Client: My target is a DUF4160 domain-containing protein from Gammaproteobacteria: MISTFRDYELQDKNHCHAHIEVNPTGLLDVDIIEKNEHHQTELCDISFEKLDGKTRIKGKEAQHQWQMDLDDRDATELHHLISEANEEYEILMRDL

The starting binder is an antibody Fv: VH: QITLKESGPTLVKPTQTLTLTCTVSGFSLTDEGVHWIRQPPGKALEWLGVIWQSGEKQYNAAFMSRLTITKDNSKNQVVLTMNNMDPVDTATYYCAREDSKIILLDYWGQGTLVTVSS VL: DIQMTQSPSSLSASVGDRVTITCKASQDISTALAWYQQKPGKAPKLLIYDASIRLTGVPDRFSGSGYGTDFTFTISSLQPEDIATYFCQQDLKSPLTFGQGTKLEIK

The predicted pose of the binder on its target:
């Protein structure tokens, strides 16, 4: 099982860039370059909200919450990657 | 067990305001969004709007001038208010949960038929 | 708004037949497409999301495929309990929009 990496432009005022790692062990790593922000959140704690013209991704960490806004196509791709990663994990756990 | 149930009047006169309540169980409104969708008899489903777990709302532009969606997290209730009802608004009204992880409407209420006539 | 057009509008098939329904989006929606089953007098039931991913508990005979604007829903071996209307729905952009439905009947 190997991680999948993507780079996205955020739909915020400053058009920051996020480096994303979808880890097959059930983690999402987000690195917002321009803000020097780093988040690691379990895939099961990631949620999506469709807004007008963009999608908000939210993560819950132990002591705080974070969010980022992606365009709808990038959010659809990220959602698909997370869904695939979750399905692979469930298959592996079932076989154990 | 996840359930949603629509309740409210089944007959409304033209120009009146419709108020429908969606009562949810088996999940928290702080965790998942709830949508309102209607289906006119024999026609396609029409999306009305959503209220997200955050309390943020999105309405279909075709209805936004007369549509309000609110919720009370502690009562497990989402409320649809639609002003100035017309006979063309006769439909079965559904509330549905959006699972925040799959971004799809995975659980629906049974629906309530609202008839708008004199 | 993104329009969803289904084909055919109605379909009659025998038990055991392979059934195919298509859905066309008015613009590229990537994989942001779902398929629902609605039995008479009941609410819609989600079967497939992200164009091809079956919801847990949905029988293997149901499948979906497609990307961009052209999508296909297939029942590999039709069963009597599959009598329903089937809808596609795009979830790329608000407002969410649904296909007009395909009514499936058993011969």
């Amino acid at each position: 099982m190997i991680s999948t990496f993507r780079d996205y432009e955020l739909q915020d005022k400053n058009h920051c860039h996020a480096h994303i790692e979808v880890n097959p062990t059930g983690l999402l790593d987000v690195d917002i370059i321009e803000k020097n922000e780093h988040h690691q959140t379990e895939l099961c704690d990631i949620s999506f909200e469709k807004l007008d013209g963009k999608t908000r991704i939210k993560g819950k960490e132990a002591q705080h919450q974070w969010q980022m806004d992606l365009d709808d196509r990038d959010a659809t791709e990220l959602h698909h990657l997370i869904s695939e990663a979750n399905e692979e994990y469930e298959i592996l756990m079932r076989d154990l | 067990q996840i359930t949603l149930k629509e309740s409210g009047p089944t007959l409304v006169k033209p120009t009146q305001t419709l108020t429908l309540t969606c009562t949810v169980s088996g999940f928290s409104l702080t965790d998942e969004g709830v949508h309102w969708i209607r289906q006119p008899p024999g026609k396609a489903l029409e999306w009305l709007g959503v209220i997200w777990q955050s309390g943020e709302k999105q309405y279909n532009a075709a209805f936004m001038s007369r549509l309000t969606i609110t919720k009370d997290n502690s009562k497990n209730q989402v409320v649809l208010t639609m002003n100035n009802m017309d006979p063309v608004d006769t439909a079965t009204y559904y509330c549905a949960r959006e699972d925040s992880k799959i971004i799809l409407l995975d659980y629906w209420g049974q629906g309530t038929l609202v008839t708008v006539s004199s | 708004d993104i329009q969803m057009t289904q084909s055919p509008s109605s379909l009659s098939a025998s038990v055991g037949d392979r059934v195919t329904i298509t859905c066309k989006a008015s613009q590229d929606i990537s994989t942001a497409l779902a398929w629902y089953q609605q039995k008479p007098g009941k609410a819609p039931k989600l079967l497939i999301y992200d164009a091809s991913i079956r919801l847990t508990g949905v029988p293997d005979r149901f499948s979906g495929s497609g990307y961009g604007t052209d999508f296909t829903f297939t029942i590999s071996s039709l069963q009597p309990e599959d009598i329903a209307t089937y809808f596609c729905q795009q979830d790329l952009k608000s407002p969410l929009t649904f296909g007009q439905g395909t009514k499936l009947e058993i011969k």

Where does it sit?

Consultant: VH lies along the target's strand from Ile46 to Lys50 and reaches helical His79. VL meets the target's Lys50 and the helical surface around Arg73 and His80. All structures and outcomes here are computed predictions, not measurements. Binder residues carry VH or VL, and numbering is sequential along each chain.

Client: Tell me if methionine in place of VH Glu56 compromises binding.

Consultant: Yes, predicted binding is compromised. This CDR-H2 glutamate forms a salt bridge with target Arg56, whereas methionine cannot be placed reliably. Losing the charge pair may explain it, and glutamate stays.

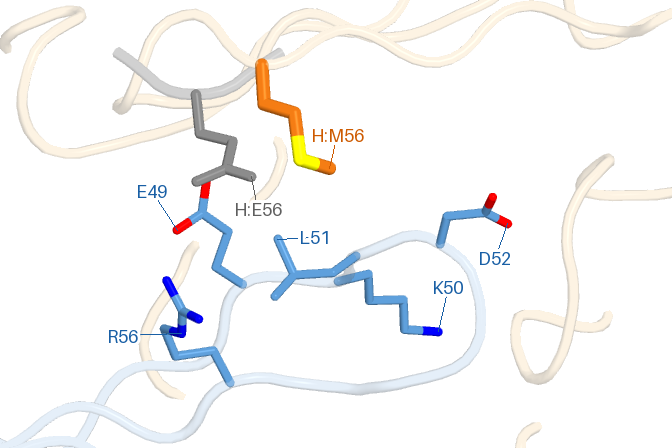
Methionine (orange) in place of VH Glu56 (gray), with target Glu49 to Asp52 and Arg56 in blue. The close-ups each come from a single predicted structure, whose polar contacts are dashed; some don't hold up in repeat predictions, and the text doesn't count them.

Client: Rate arginine in place of VH Trp52: helps, hurts, or neutral?

Consultant: It helps greatly in the prediction. Both CDR-H2 side chains rest against target Glu49 and Lys50 and hydrogen-bond to the latter's backbone, but a positive charge plausibly suits Glu49 better. VL Asp91 gains a salt bridge to target Lys50, and hydrogen bonds appear to target Glu49 and Ser83. VH Glu56 loses its bridge, and CDR-H3 some packing. This candidate becomes the best design so far.

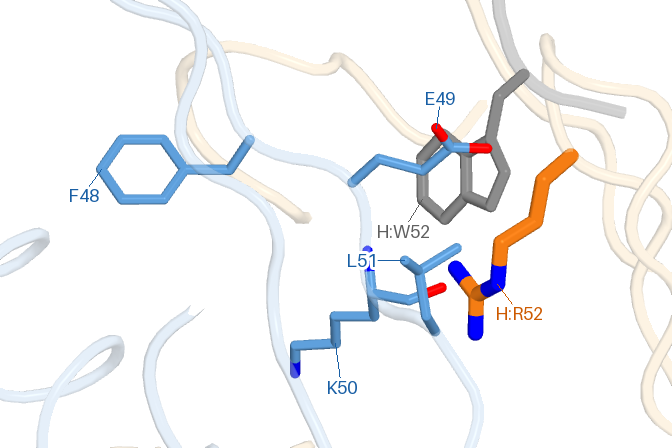
Arginine in place of VH Trp52, with target Phe48 to Leu51.

Client: What would you expect isoleucine in place of VL Asp28 to do to binding, if anything?

Consultant: Probably weaken it. The CDR-L1 salt bridge with target Arg73 gives way to a backbone hydrogen bond, and VL Tyr67 loses its bond to that arginine. Added packing there from VL Leu92 apparently cannot replace the charge, so aspartate stays.

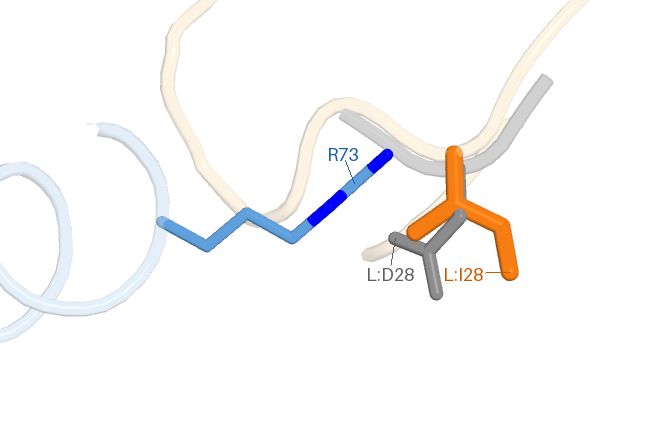
Isoleucine in place of VL Asp28, with target Arg73.

Client: Gain, loss or no change from alanine in place of VL Leu55?

Consultant: Essentially no predicted change. Neither residue keeps a consistent hold on the target from this CDR-L2 position, so shortening it seems to cost the interface little. Leucine is retained.

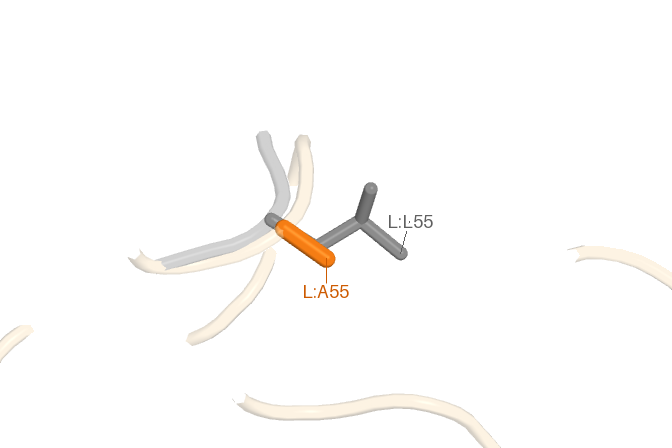
Alanine in place of VL Leu55, with no target residue near enough to draw.

Client: Does glycine in place of VL Tyr49 make the binder stick better?

Consultant: No, modelled binding stays roughly where it was. The framework tyrosine leans on target His79, a contact glycine loses. VL Asp50 also shifts its hydrogen bonding from target His79 and Ser83 to His80. The ring looks dispensable, though the replacement is not adopted.

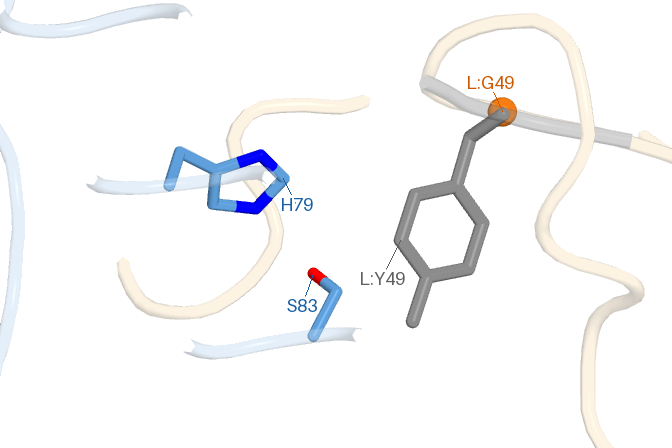
Glycine in place of VL Tyr49, with target His79 and Ser83.

Client: Tell me if leucine in place of VH Ile102 compromises binding.

Consultant: No, predicted binding is intact. This CDR-H3 residue bonds to target His79 through its backbone, which leucine does too. VL Tyr49 gains contact with target Ser83, while the VH Lys101 bond to target His79 and the VL Asp91 salt bridge disappear. Isoleucine remains.

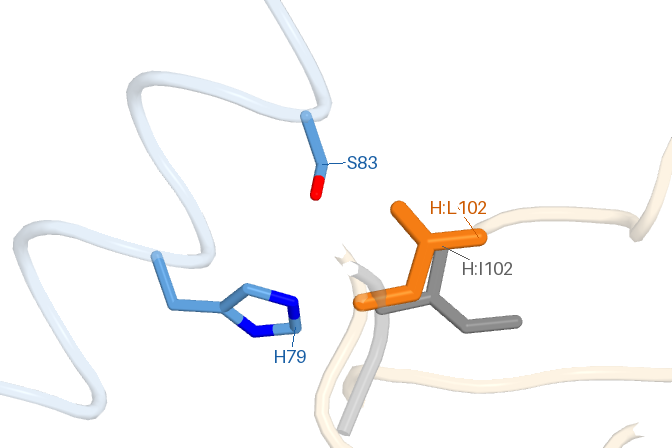
Leucine in place of VH Ile102, with target His79 and Ser83.

Client: Rate methionine in place of VH Ser100: helps, hurts, or neutral?

Consultant: It hurts, as computed. The backbone-to-backbone hydrogen bond between CDR-H3 and target Phe48 survives, and methionine adds packing against target Phe48 and Glu49. VH Gln53 gains a bond to that glutamate, but VH Ser54 loses its backbone bond to it, and VL Asp91 its salt bridge. The bulk may unsettle its neighbours, so serine stays.

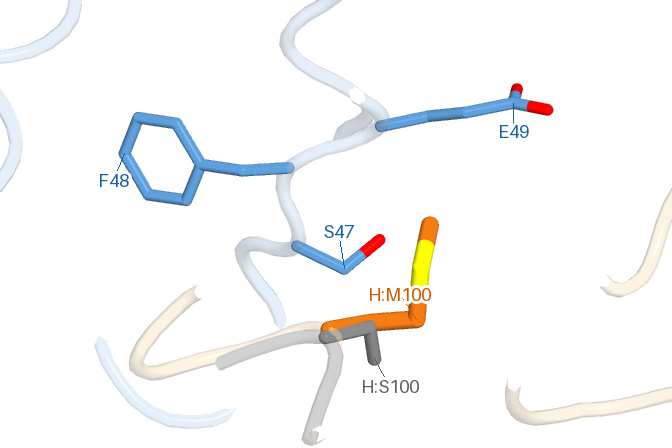
Methionine in place of VH Ser100, with target Ser47, Phe48 and Glu49.

Client: What would you expect from threonine in place of VL Ser30?

Consultant: Probably nothing. Both small hydroxyl residues only graze target Arg73 and Thr76 from CDR-L1. Around that arginine, VL Asp28 and VL Leu92 gain contacts while VL Tyr67 loses its bond, and VH Ile103 slips off target Lys50. These shifts may cancel, and serine is kept.

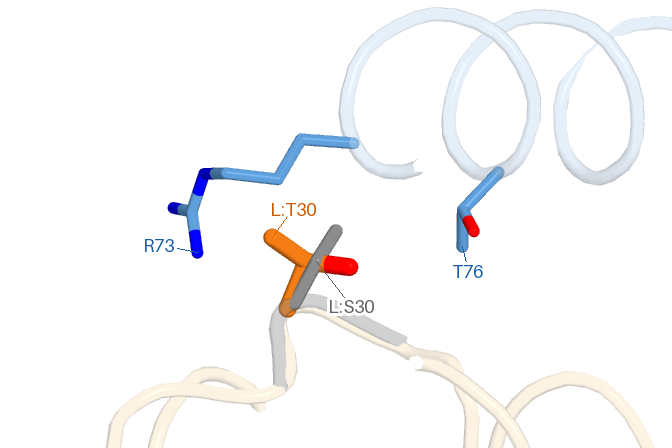
Threonine in place of VL Ser30, with target Arg73 and Thr76.

Client: Gain, loss or no change from tyrosine in place of VH Arg52?

Consultant: A predicted loss. Tyrosine keeps the packing against target Glu49 and Lys50 and the bond to the latter's backbone. However, VH Gln53 and VH Ser54 each lose a contact with that glutamate, and the VL Asp91 bridge goes, although VL Leu92 gains contacts. Both aromatics trail arginine, suggesting that its charge or flexibility matters. Arginine stays.

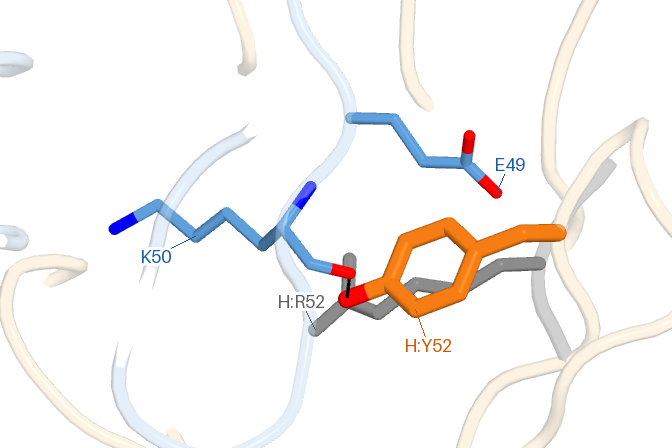
Tyrosine in place of VH Arg52, with target Glu49 and Lys50.

Client: Does phenylalanine in place of VL Ile53 make the binder stick better?

Consultant: Yes, it improves modelled binding. From CDR-L2, isoleucine reaches only target Ser83, whereas the ring spreads across His80, Ser83, Glu84 and Glu87. Covering more of the helix is the likely benefit. VL Asp50 also trades its bonds to target His79 and Ser83 for one to His80. This candidate, which includes VH Arg52, is now the best design so far.

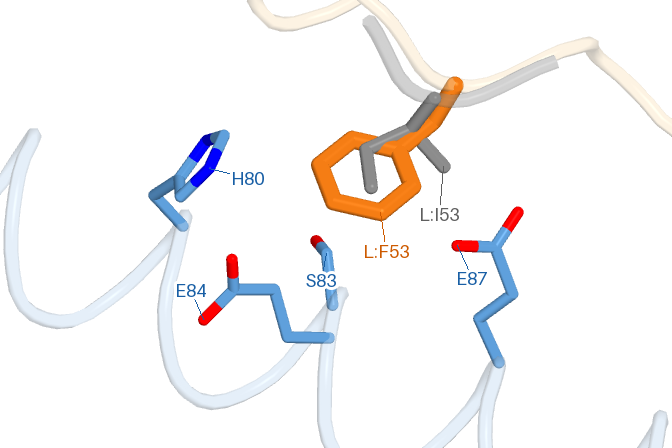
Phenylalanine in place of VL Ile53, with target His80, Ser83, Glu84 and Glu87.

Client: Tell me if arginine in place of VH Glu98 compromises binding.

Consultant: No, binding is predicted to hold. Either CDR-H3 residue merely brushes target Lys50, perhaps why reversing the charge is tolerated. CDR-H2 contacts reshuffle, with VH Gln58 engaging target Asp52, and VH Ile102 loses its bond to target His79. Glutamate is retained.

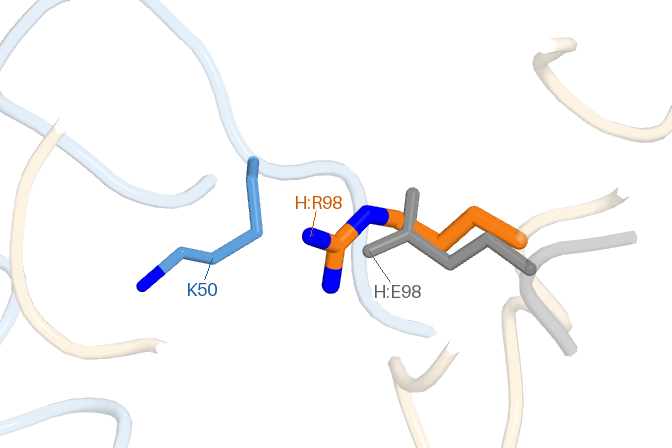
Arginine in place of VH Glu98, with target Lys50.

Client: Rate leucine in place of VH Ile103: helps, hurts, or neutral?

Consultant: Neutral in the prediction. Both nestle against target Phe48, Lys50 and His79, so this CDR-H3 position seems to accept either branching pattern in a hydrophobic side chain of this size. Isoleucine stays.

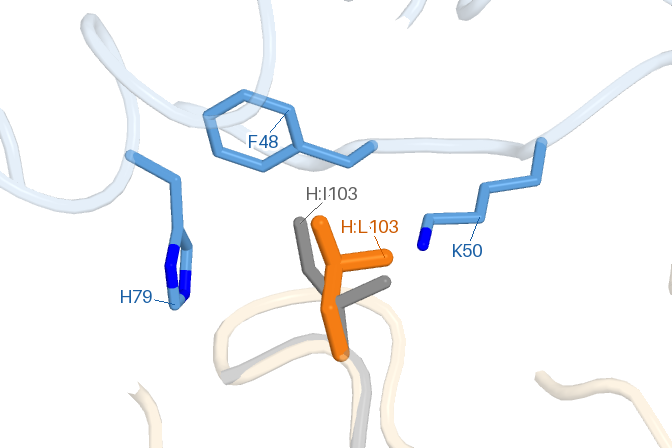
Leucine in place of VH Ile103, with target Phe48, Lys50 and His79.

Client: What would you expect glycine in place of VL Ser30 to do to binding?

Consultant: Probably weaken it. Serine's faint contact with target Thr76 disappears, leaving just a glancing one with Arg73. That hardly explains the result. Since threonine is tolerated, glycine may make the loop too flexible. Serine remains.

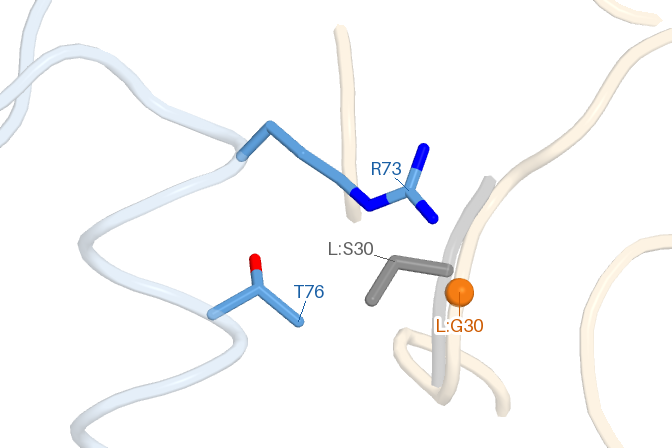
Glycine in place of VL Ser30, with target Arg73 and Thr76.

Client: Gain, loss or no change from aspartate in place of VH Ile103?

Consultant: A large predicted loss. Aspartate forms a salt bridge with target Lys50 but gives up the packing against Phe48, Lys50 and His79 that isoleucine and leucine share. One charge pair probably cannot repay the lost hydrophobic contact and the cost of stripping water from a carboxylate. The candidate is dropped.

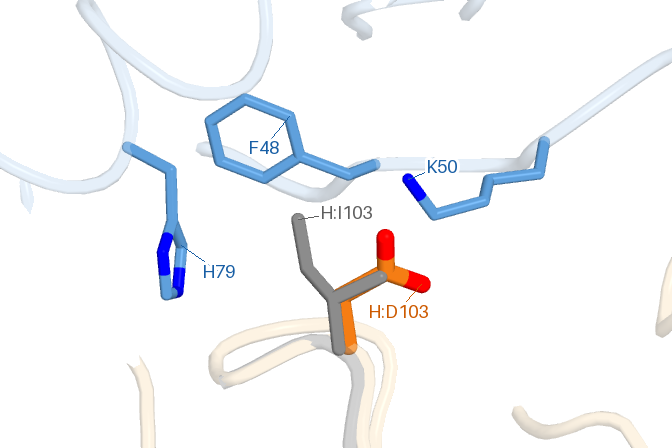
Aspartate in place of VH Ile103, with target Phe48, Lys50 and His79.

Client: Does alanine in place of VH Leu104 make the binder stick better?

Consultant: Yes, computed binding improves. Neither residue has a lasting contact with the target, so the contacts offer no explanation. A smaller side chain might help CDR-H3 settle, but that is conjecture. Alanine is carried forward.

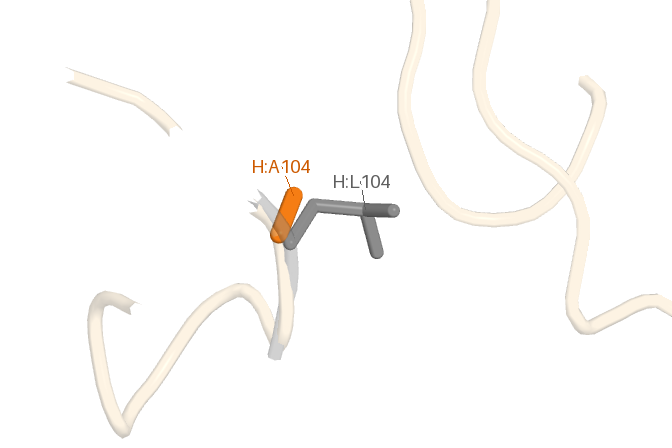
Alanine in place of VH Leu104, with no target residue near enough to draw.

Client: Which candidate ranks highest overall?

Consultant: The one combining VH Arg52, VH Ala104 and VL Phe53. Its predicted binding is far better than the starting design's, and its interface is modelled with confidence.

Its sequence is: VH: QITLKESGPTLVKPTQTLTLTCTVSGFSLTDEGVHWIRQPPGKALEWLGVIRQSGEKQYNAAFMSRLTITKDNSKNQVVLTMNNMDPVDTATYYCAREDSKIIALDYWGQGTLVTVSS VL: DIQMTQSPSSLSASVGDRVTITCKASQDISTALAWYQQKPGKAPKLLIYDASFRLTGVPDRFSGSGYGTDFTFTISSLQPEDIATYFCQQDLKSPLTFGQGTKLEIK

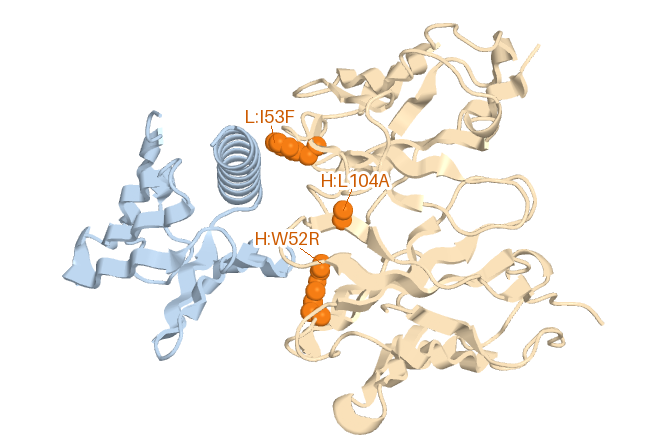
The whole final complex, target pale blue and binder pale orange, with side chains that differ from the start as orange spheres.

Client: What does this target want from a binder?

Consultant: Along the target's strand, the predictions favor arginine at VH 52 beside Glu49, and a small serine at VH 100, whose backbone pairs with target Phe48. Between strand and helix, they favor isoleucine or leucine at VH 103, followed by alanine over leucine at VH 104. On the helical surface, they favor a broad aromatic ring at VL 53 and an acid at VL 28 facing target Arg73, with CDR-H3 backbone bonds holding target His79.

They argue against aspartate at VH 103 above all, and also against aromatics at VH 52, bulk at VH 100, glycine at VL 30 and hydrophobic replacements for VL Asp28 or, at least in the starting design, VH Glu56.